# Nanobody mutations against a bacterial TfoX N-terminal domain-containing protein

Target sequence: MKPNLKNKYLEKIQGIVFDARPRLSSSSHQLEFKNCFGAVAGYLDNQIFITCGKFGLALRLPPKSLDKLFEQRGVKTLKYFKNGHIKKEYAVIPKYLLEDKIGFKKLIDKSILFAKK

Starting nanobody: QVQLVESGGGLVQAGGSLRLACIASGRTSSLEGMAWFRQAPGKEREFVAAILFVIGRAYYGESVKGRFTISRDNAKNTVYLQMNRLKPEDTAVYFCAAASRATLNIAREEVYDFWGQGTQVTVSS

Predicted structure:
Amino acid sequence: MKPNLKNKYLEKIQGIVFDARPRLSSSSHQLEFKNCFGAVAGYLDNQIFITCGKFGLALRLPPKSLDKLFEQRGVKTLKYFKNGHIKKEYAVIPKYLLEDKIGFKKLIDKSILFAKK
Amino acid sequence: QVQLVESGGGLVQAGGSLRLACIASGRTSSLEGMAWFRQAPGKEREFVAAILFVIGRAYYGESVKGRFTISRDNAKNTVYLQMNRLKPEDTAVYFCAAASRATLNIAREEVYDFWGQGTQVTVSS
């Protein structure tokens, strides 16, 4: 079965989380992926920690992590729509940071920890 | 609305191999993943292996990692469990399970909506 357009974002986000944290497969925390404003969002115990859509891939992160991350090139605020409101607590992660496997794994860990609160 | 039928169980000597199959029928297009669980007499049901359909990735329980392989055929209605270097401790009823939810909790029983009746695997010493 080939993915449809909805499954494109699901394939990307599910794969990225699985590759970064395969042990979430056995986690007692409930992990689900659902549609969210034309995107797919990942929920940990009903709290969003990651989302993927036309904007790319975004993580929900605590303020200290966001402040540090916005100092890096290509990190952008999240808007689901061009003329929409900025979604606070999120950063859109540029491709070169997604490709930094060790660094990105640490960012996902911070996002997951933030969602648990 | 999804039925799962396991096959391939039986008696095998330690060190041998078996291949289990699980055939899904009904509304199979809604399935997001399939898994194998096992239960030995007097023990709790244990996760063995799972495969996620969208990303094609597999996850294994620690006791079977490196010995068992889960795979999905081209028709995508059948999932297999290749069991190599079998040990007496692998003796159990093996259950096929399937999930219609997009999740990563594939080692947890609670995410699986559909279950087969199981097939017995017995490994003699």

The site on this TfoX domain protein spans a helix, a serine-rich stretch and a strand. The nanobody's CDR2 lies against the helix around target F18, while CDR3 reaches between helix and strand and hydrogen-bonds to the backbone between target L24 and F33. All structures and binding effects here are predictions, so they may not hold in an experiment.

Numbering is sequential along each chain, with no antibody scheme, and residues belong to the nanobody unless marked as the target's. Each variant is compared with its parent, the best design so far.

## R57K

Predicted affinity falls sharply with R57K, and the parent stays. In CDR2, R57 rests against target F18 and forms a salt bridge with target D19. The lysine variant cannot be placed reliably despite keeping the charge, which suggests that arginine's reach or flat guanidinium group matters.

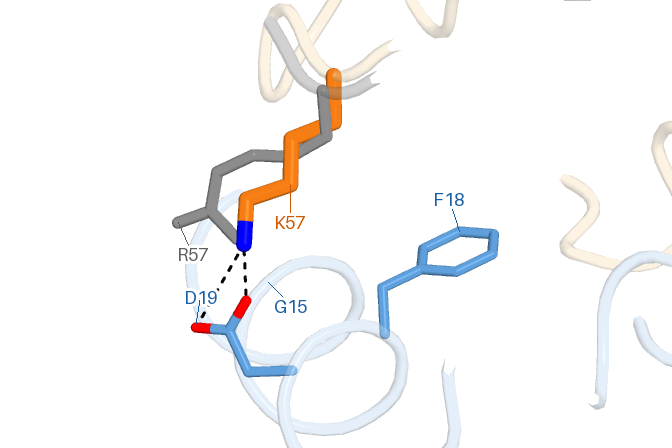
R57K beside target G15, F18 and D19, with the old side chain gray, the new one orange and target residues blue. Only one of the repeated predictions is pictured each time, with dashes for its possible hydrogen bonds; the description keeps to bonds found in a majority of the models.

## L52I

L52I is expected to enhance affinity, and this variant becomes the parent. Leucine at this CDR2 position touches target Q14 and F18, whereas isoleucine keeps only F18. Elsewhere, Y59 gains contact with target R23, and L104 loses a backbone hydrogen bond to target S25. Branching nearer the backbone may settle the loop differently.

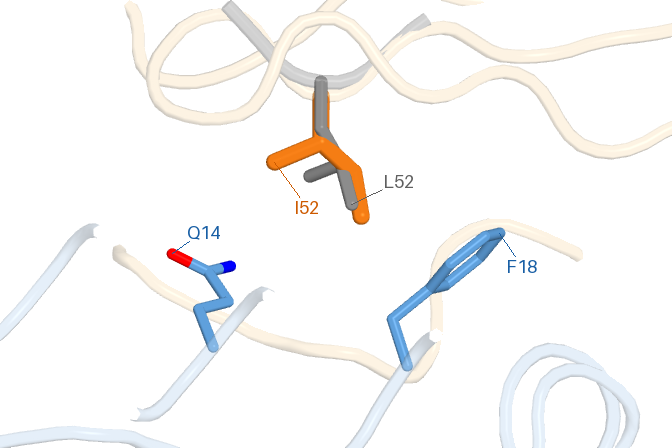
L52I with target Q14 and F18.

## A107V

The A107V variant is predicted to bind much worse and is dropped. Valine still touches target S25 and S26, but both it and its CDR3 neighbor I106 lose their backbone hydrogen bonds to that S25. N105 also loses its bond to target S27. The added bulk may displace the loop, although L104 regains its bond to target S25.

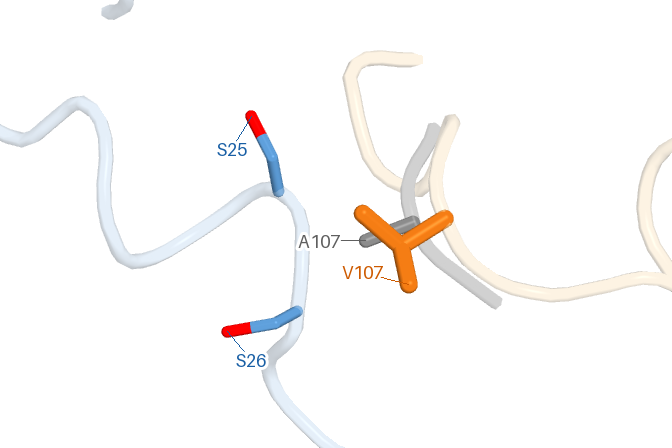
A107V with target S25 and S26.

## E32Y

With E32Y, predicted binding is greatly reduced, so the parent is kept. The nanobody's E32, in CDR1, has no persistent target contact, and the tyrosine variant has no dependable binding mode. The contacts do not explain the loss.

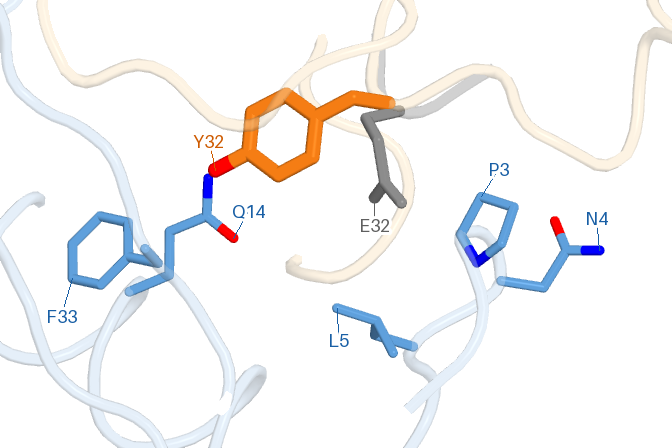
E32Y laid onto the parent's pose, near target P3, N4, L5, Q14 and F33.

## N105Q

Predicted affinity is far lower with N105Q, which is set aside. In CDR3, N105 hydrogen-bonds to the backbone of target S27, H29 and L31. Glutamine keeps these bonds and adds target L24, but I52 and I55 both lose target F18, and I55 also loses target G15. The longer amide may fit locally at the expense of CDR2 packing.

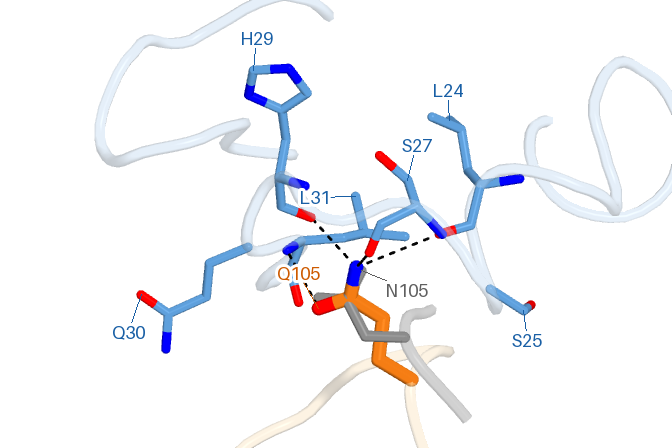
N105Q among target L24, S25, S27, H29, Q30 and L31.

## R101Y

R101Y is expected to reduce affinity substantially and is not kept. It removes the salt bridge between this CDR3 arginine and target E32, and the variant's placement becomes uncertain. Either the lost charge or the rigid aromatic ring could be responsible.

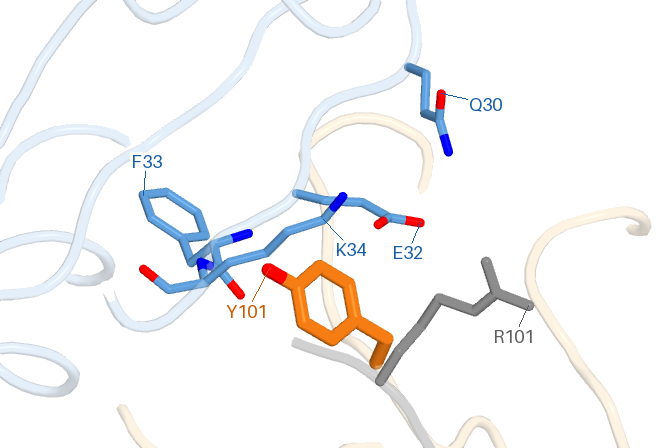
R101Y laid onto the parent's pose, near target Q30, E32, F33 and K34.

## A99T

Predicted affinity rises with A99T, which joins L52I in the parent. Neither residue at this CDR3 position makes lasting contact with the target, so the effect may come through loop shape. R101 loses its salt bridge to target E32, and T103 its backbone bond to target Q14. These losses do not explain the gain, but they suggest that the salt bridge is dispensable.

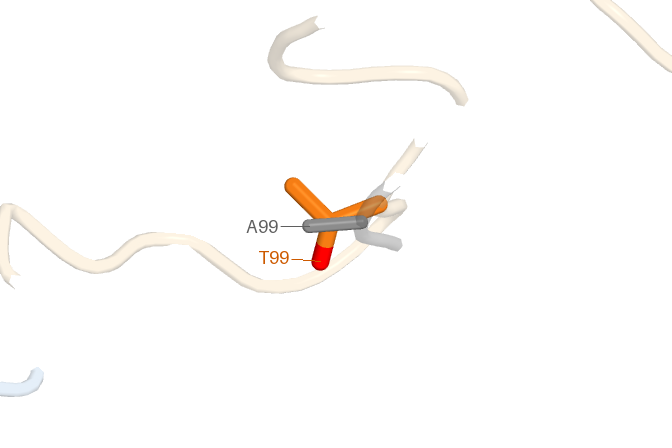
A99T, with no target residue close enough to draw.

## N105Q on the T99 background

On the new parent, N105Q is again predicted to bind much worse and is left out. Glutamine adds a hydrogen bond to the backbone of target S27 and contact with target S25. However, I52 loses target F18, I55 loses target G15 and Y59 loses target P22, again pointing to a cost in CDR2.

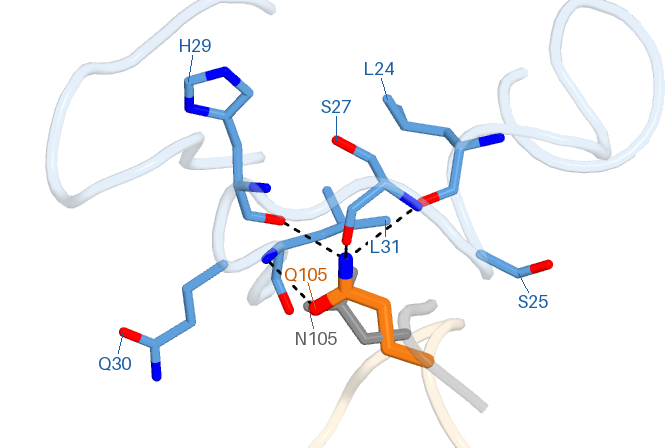
N105Q with target L24, S25, S27, H29, Q30 and L31.

## E32T, I55L, L104R and N105K

Together, E32T, I55L, L104R and N105K lower predicted affinity steeply, and none is retained. In the parent, E32 only grazes target L10, I55 lies along the helix, N105 bonds to target backbone, and L104 sits among target V17, F18, L31 and F33. The variant yields no reliable complex. Burying arginine in that hydrophobic pocket is a plausible cause, but no mutation is isolated.

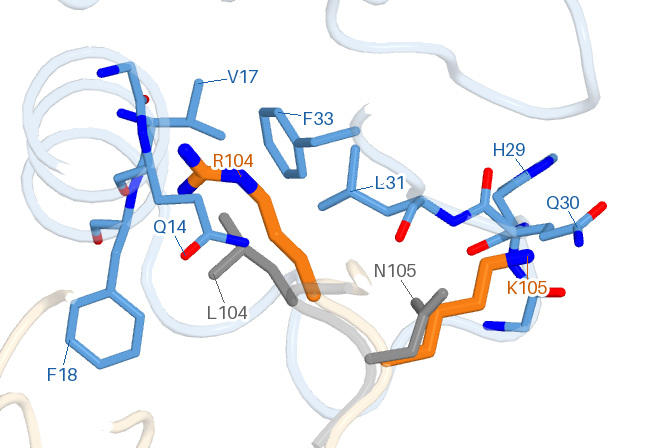
L104R and N105K laid onto the parent's pose, near target residues including V17, F18, H29, L31 and F33.

## E32Y, N105Q, I106F and A107V

Together, E32Y, N105Q, I106F and A107V improve predicted binding, and all four enter the parent. Y32 reaches target K2 and L5 and hydrogen-bonds to the backbone of target P3. Q105 bonds to the backbone of target L24, S27, H29 and L31, this time with I52 and I55 keeping their contacts. F106 and V107 give up backbone bonds to target S25, while S100 and T103 gain them to target K2 and Q14, respectively.

Three of these mutations sharply reduce predicted affinity alone on earlier parents, and I106F has no separate test. Their effects appear to depend on one another or on the background, so none can take the credit.

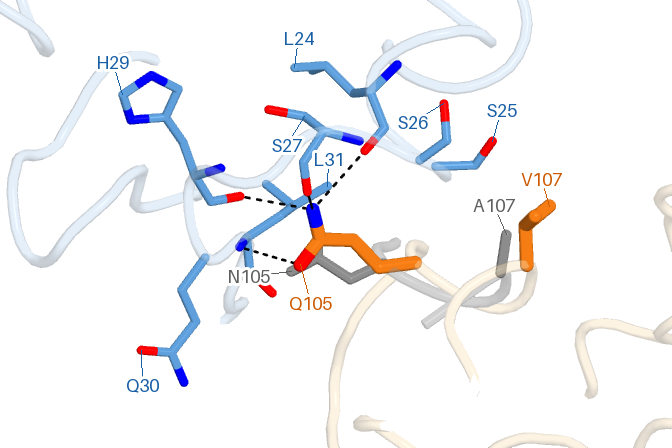
N105Q and A107V beside target L24 to S27 and H29 to L31.

## S100T

Predicted binding is essentially unchanged by S100T, so serine stays. Both versions of this CDR3 residue make a backbone hydrogen bond with target K2, and the extra methyl group adds no contact.

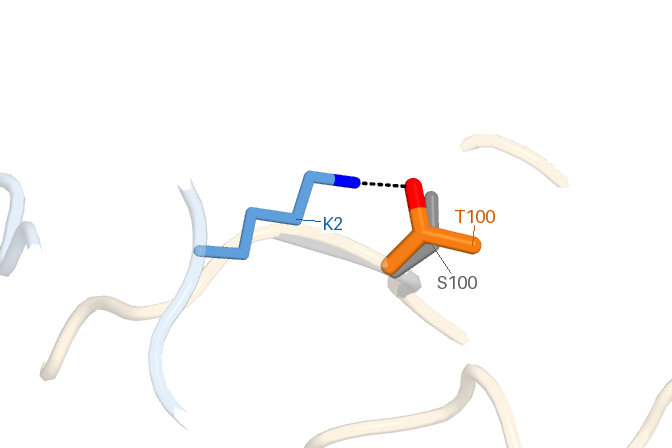
S100T with target K2.

## L104F

L104F brings a large fall in predicted affinity and is discarded. Phenylalanine loses leucine's contact with target Q14 and extends to target P22, L24 and S25. New contacts appear elsewhere, including a salt bridge from E62 to target R23, but V54 loses target Q14, and Y59 and Q105 lose their packing against target S25. The ring may be too large to fit without rearranging its neighbors.

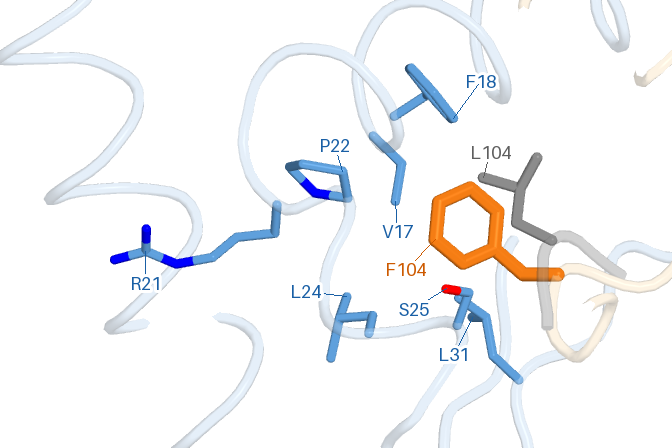
L104F among target V17, F18, R21, P22, L24, S25 and L31.

## I55T

The I55T variant has much lower predicted affinity, and the parent stands. In CDR2, I55 covers target E11, Q14, G15 and F18, while the threonine variant cannot be positioned with confidence. Glycine leaves room on the helix surface, which a smaller, more polar side chain probably fills poorly.

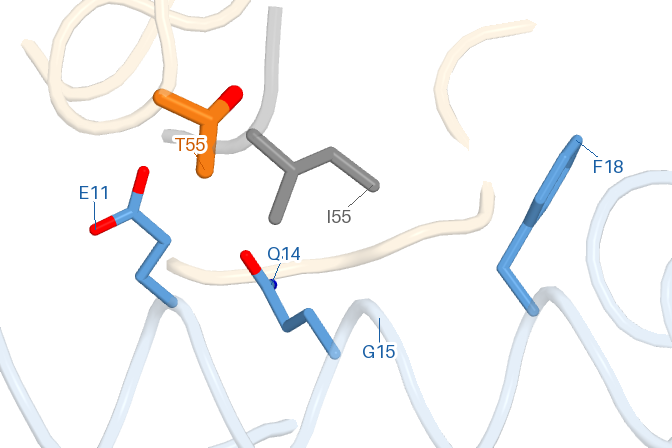
I55T against target E11, Q14, G15 and F18.

## Y59S

Y59S leaves predicted affinity about the same and is not adopted. The CDR2 tyrosine touches target F18 and S25, whereas serine makes no stable contact. The ring seems to contribute little, perhaps because other side chains already surround target F18.

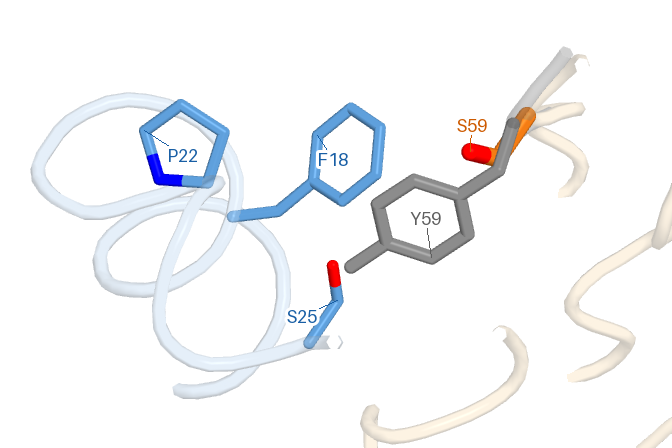
Y59S near target F18, P22 and S25.

## Y32W

Predicted binding is strongly reduced by Y32W, so tyrosine remains. Y32 combines packing against target K2 and L5 with a hydrogen bond to target P3. Tryptophan is larger and lacks the hydroxyl, either of which could explain why no convincing pose emerges.

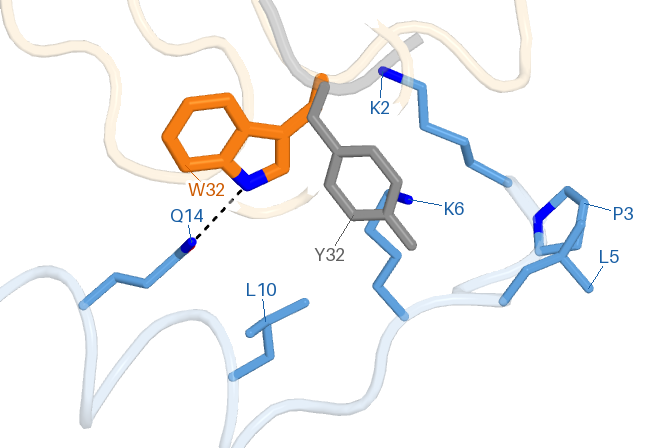
Y32W near target K2, P3, L5, K6, L10 and Q14.

## L104I

With L104I, the nanobody is predicted to bind far worse, and leucine is retained. L104 nests among target Q14, V17, F18, L31 and F33, but its isomer leaves the binding mode unresolved. Since size and hydrophobicity hardly change, the pocket appears sensitive to where the side chain branches.

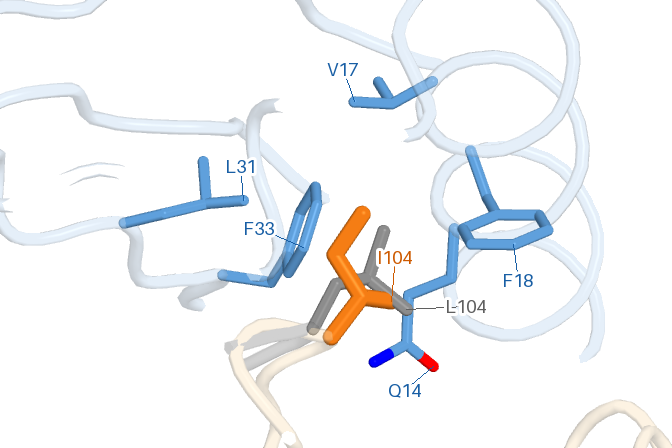
L104I among target Q14, V17, F18, L31 and F33.

## R108Q

Predicted affinity holds roughly steady with R108Q, and the parent is kept. This CDR3 arginine lies along target S26 to S28 and bonds to the backbone of target S27. Glutamine packs less widely but keeps that bond and adds another to target S25, suggesting that the charge is unnecessary.

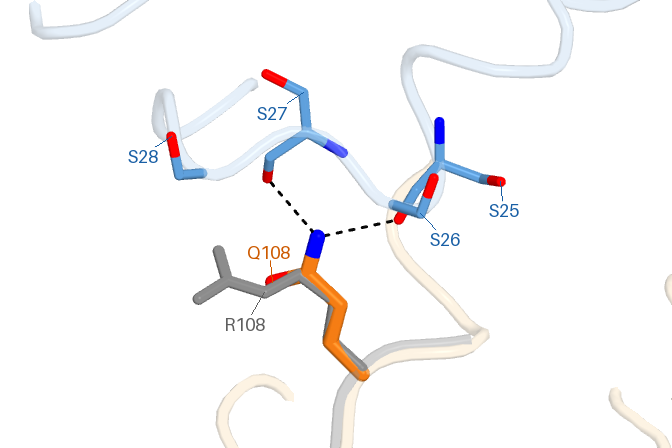
R108Q beside target S25, S26, S27 and S28.

## T103W

T103W is expected to reduce affinity markedly and is rejected. In CDR3, tryptophan trades hydrogen bonds with target Q14 and L31 for packing against target Q30, L31 and E32. Meanwhile, Y32 leaves target K2, P3 and L5 for target L10 and Q14. The bulky ring may therefore disturb CDR1 as well as its own loop.

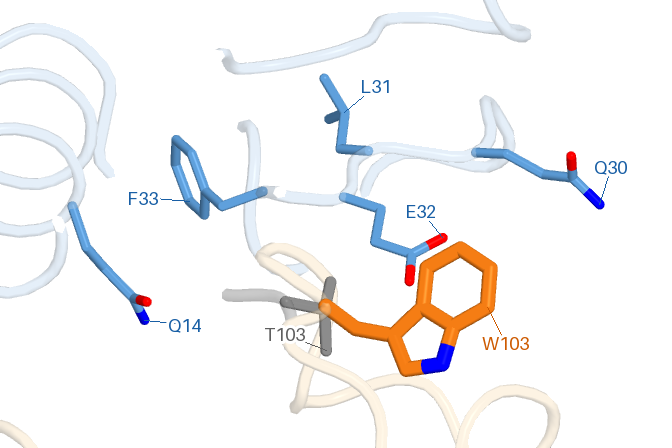
T103W with target Q14, Q30, L31, E32 and F33.

## Final design: E32Y, L52I, A99T, N105Q, I106F and A107V

The best design overall is predicted to bind far better than the starting nanobody, and its interface is modelled with confidence.

Final sequence: QVQLVESGGGLVQAGGSLRLACIASGRTSSLYGMAWFRQAPGKEREFVAAIIFVIGRAYYGESVKGRFTISRDNAKNTVYLQMNRLKPEDTAVYFCAATSRATLQFVREEVYDFWGQGTQVTVSS

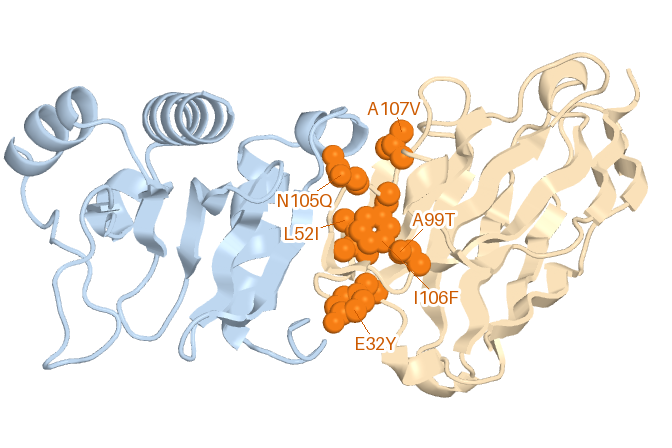
The final complex, with the target pale blue, the nanobody pale orange and side chains that differ from the start as orange spheres.

## What this target wants from a binder

The predictions favor a closely fitted hydrophobic core around target F18. Leucine at 104 fills the pocket between helix and strand, isoleucines at 52 and 55 cover the helix alongside V54, and arginine at 57 pairs with target D19.

Around this core, they favor hydrogen bonds to exposed target backbone: A102 and a compact T103 along the strand, an amide at 105 in the adjoining loop, and Y32 at the N-terminus. Y32, Q105 and V107 are favored only as a set with F106, on a background carrying T99. Positions 59, 100 and 108 tolerate the substitutions tried.

The models argue against aromatic or beta-branched replacements at 104, threonine at 55, lysine at 57, tyrosine at 101, and tryptophan at 32 or 103. They also caution against gaining local contacts at the cost of packing on the target helix.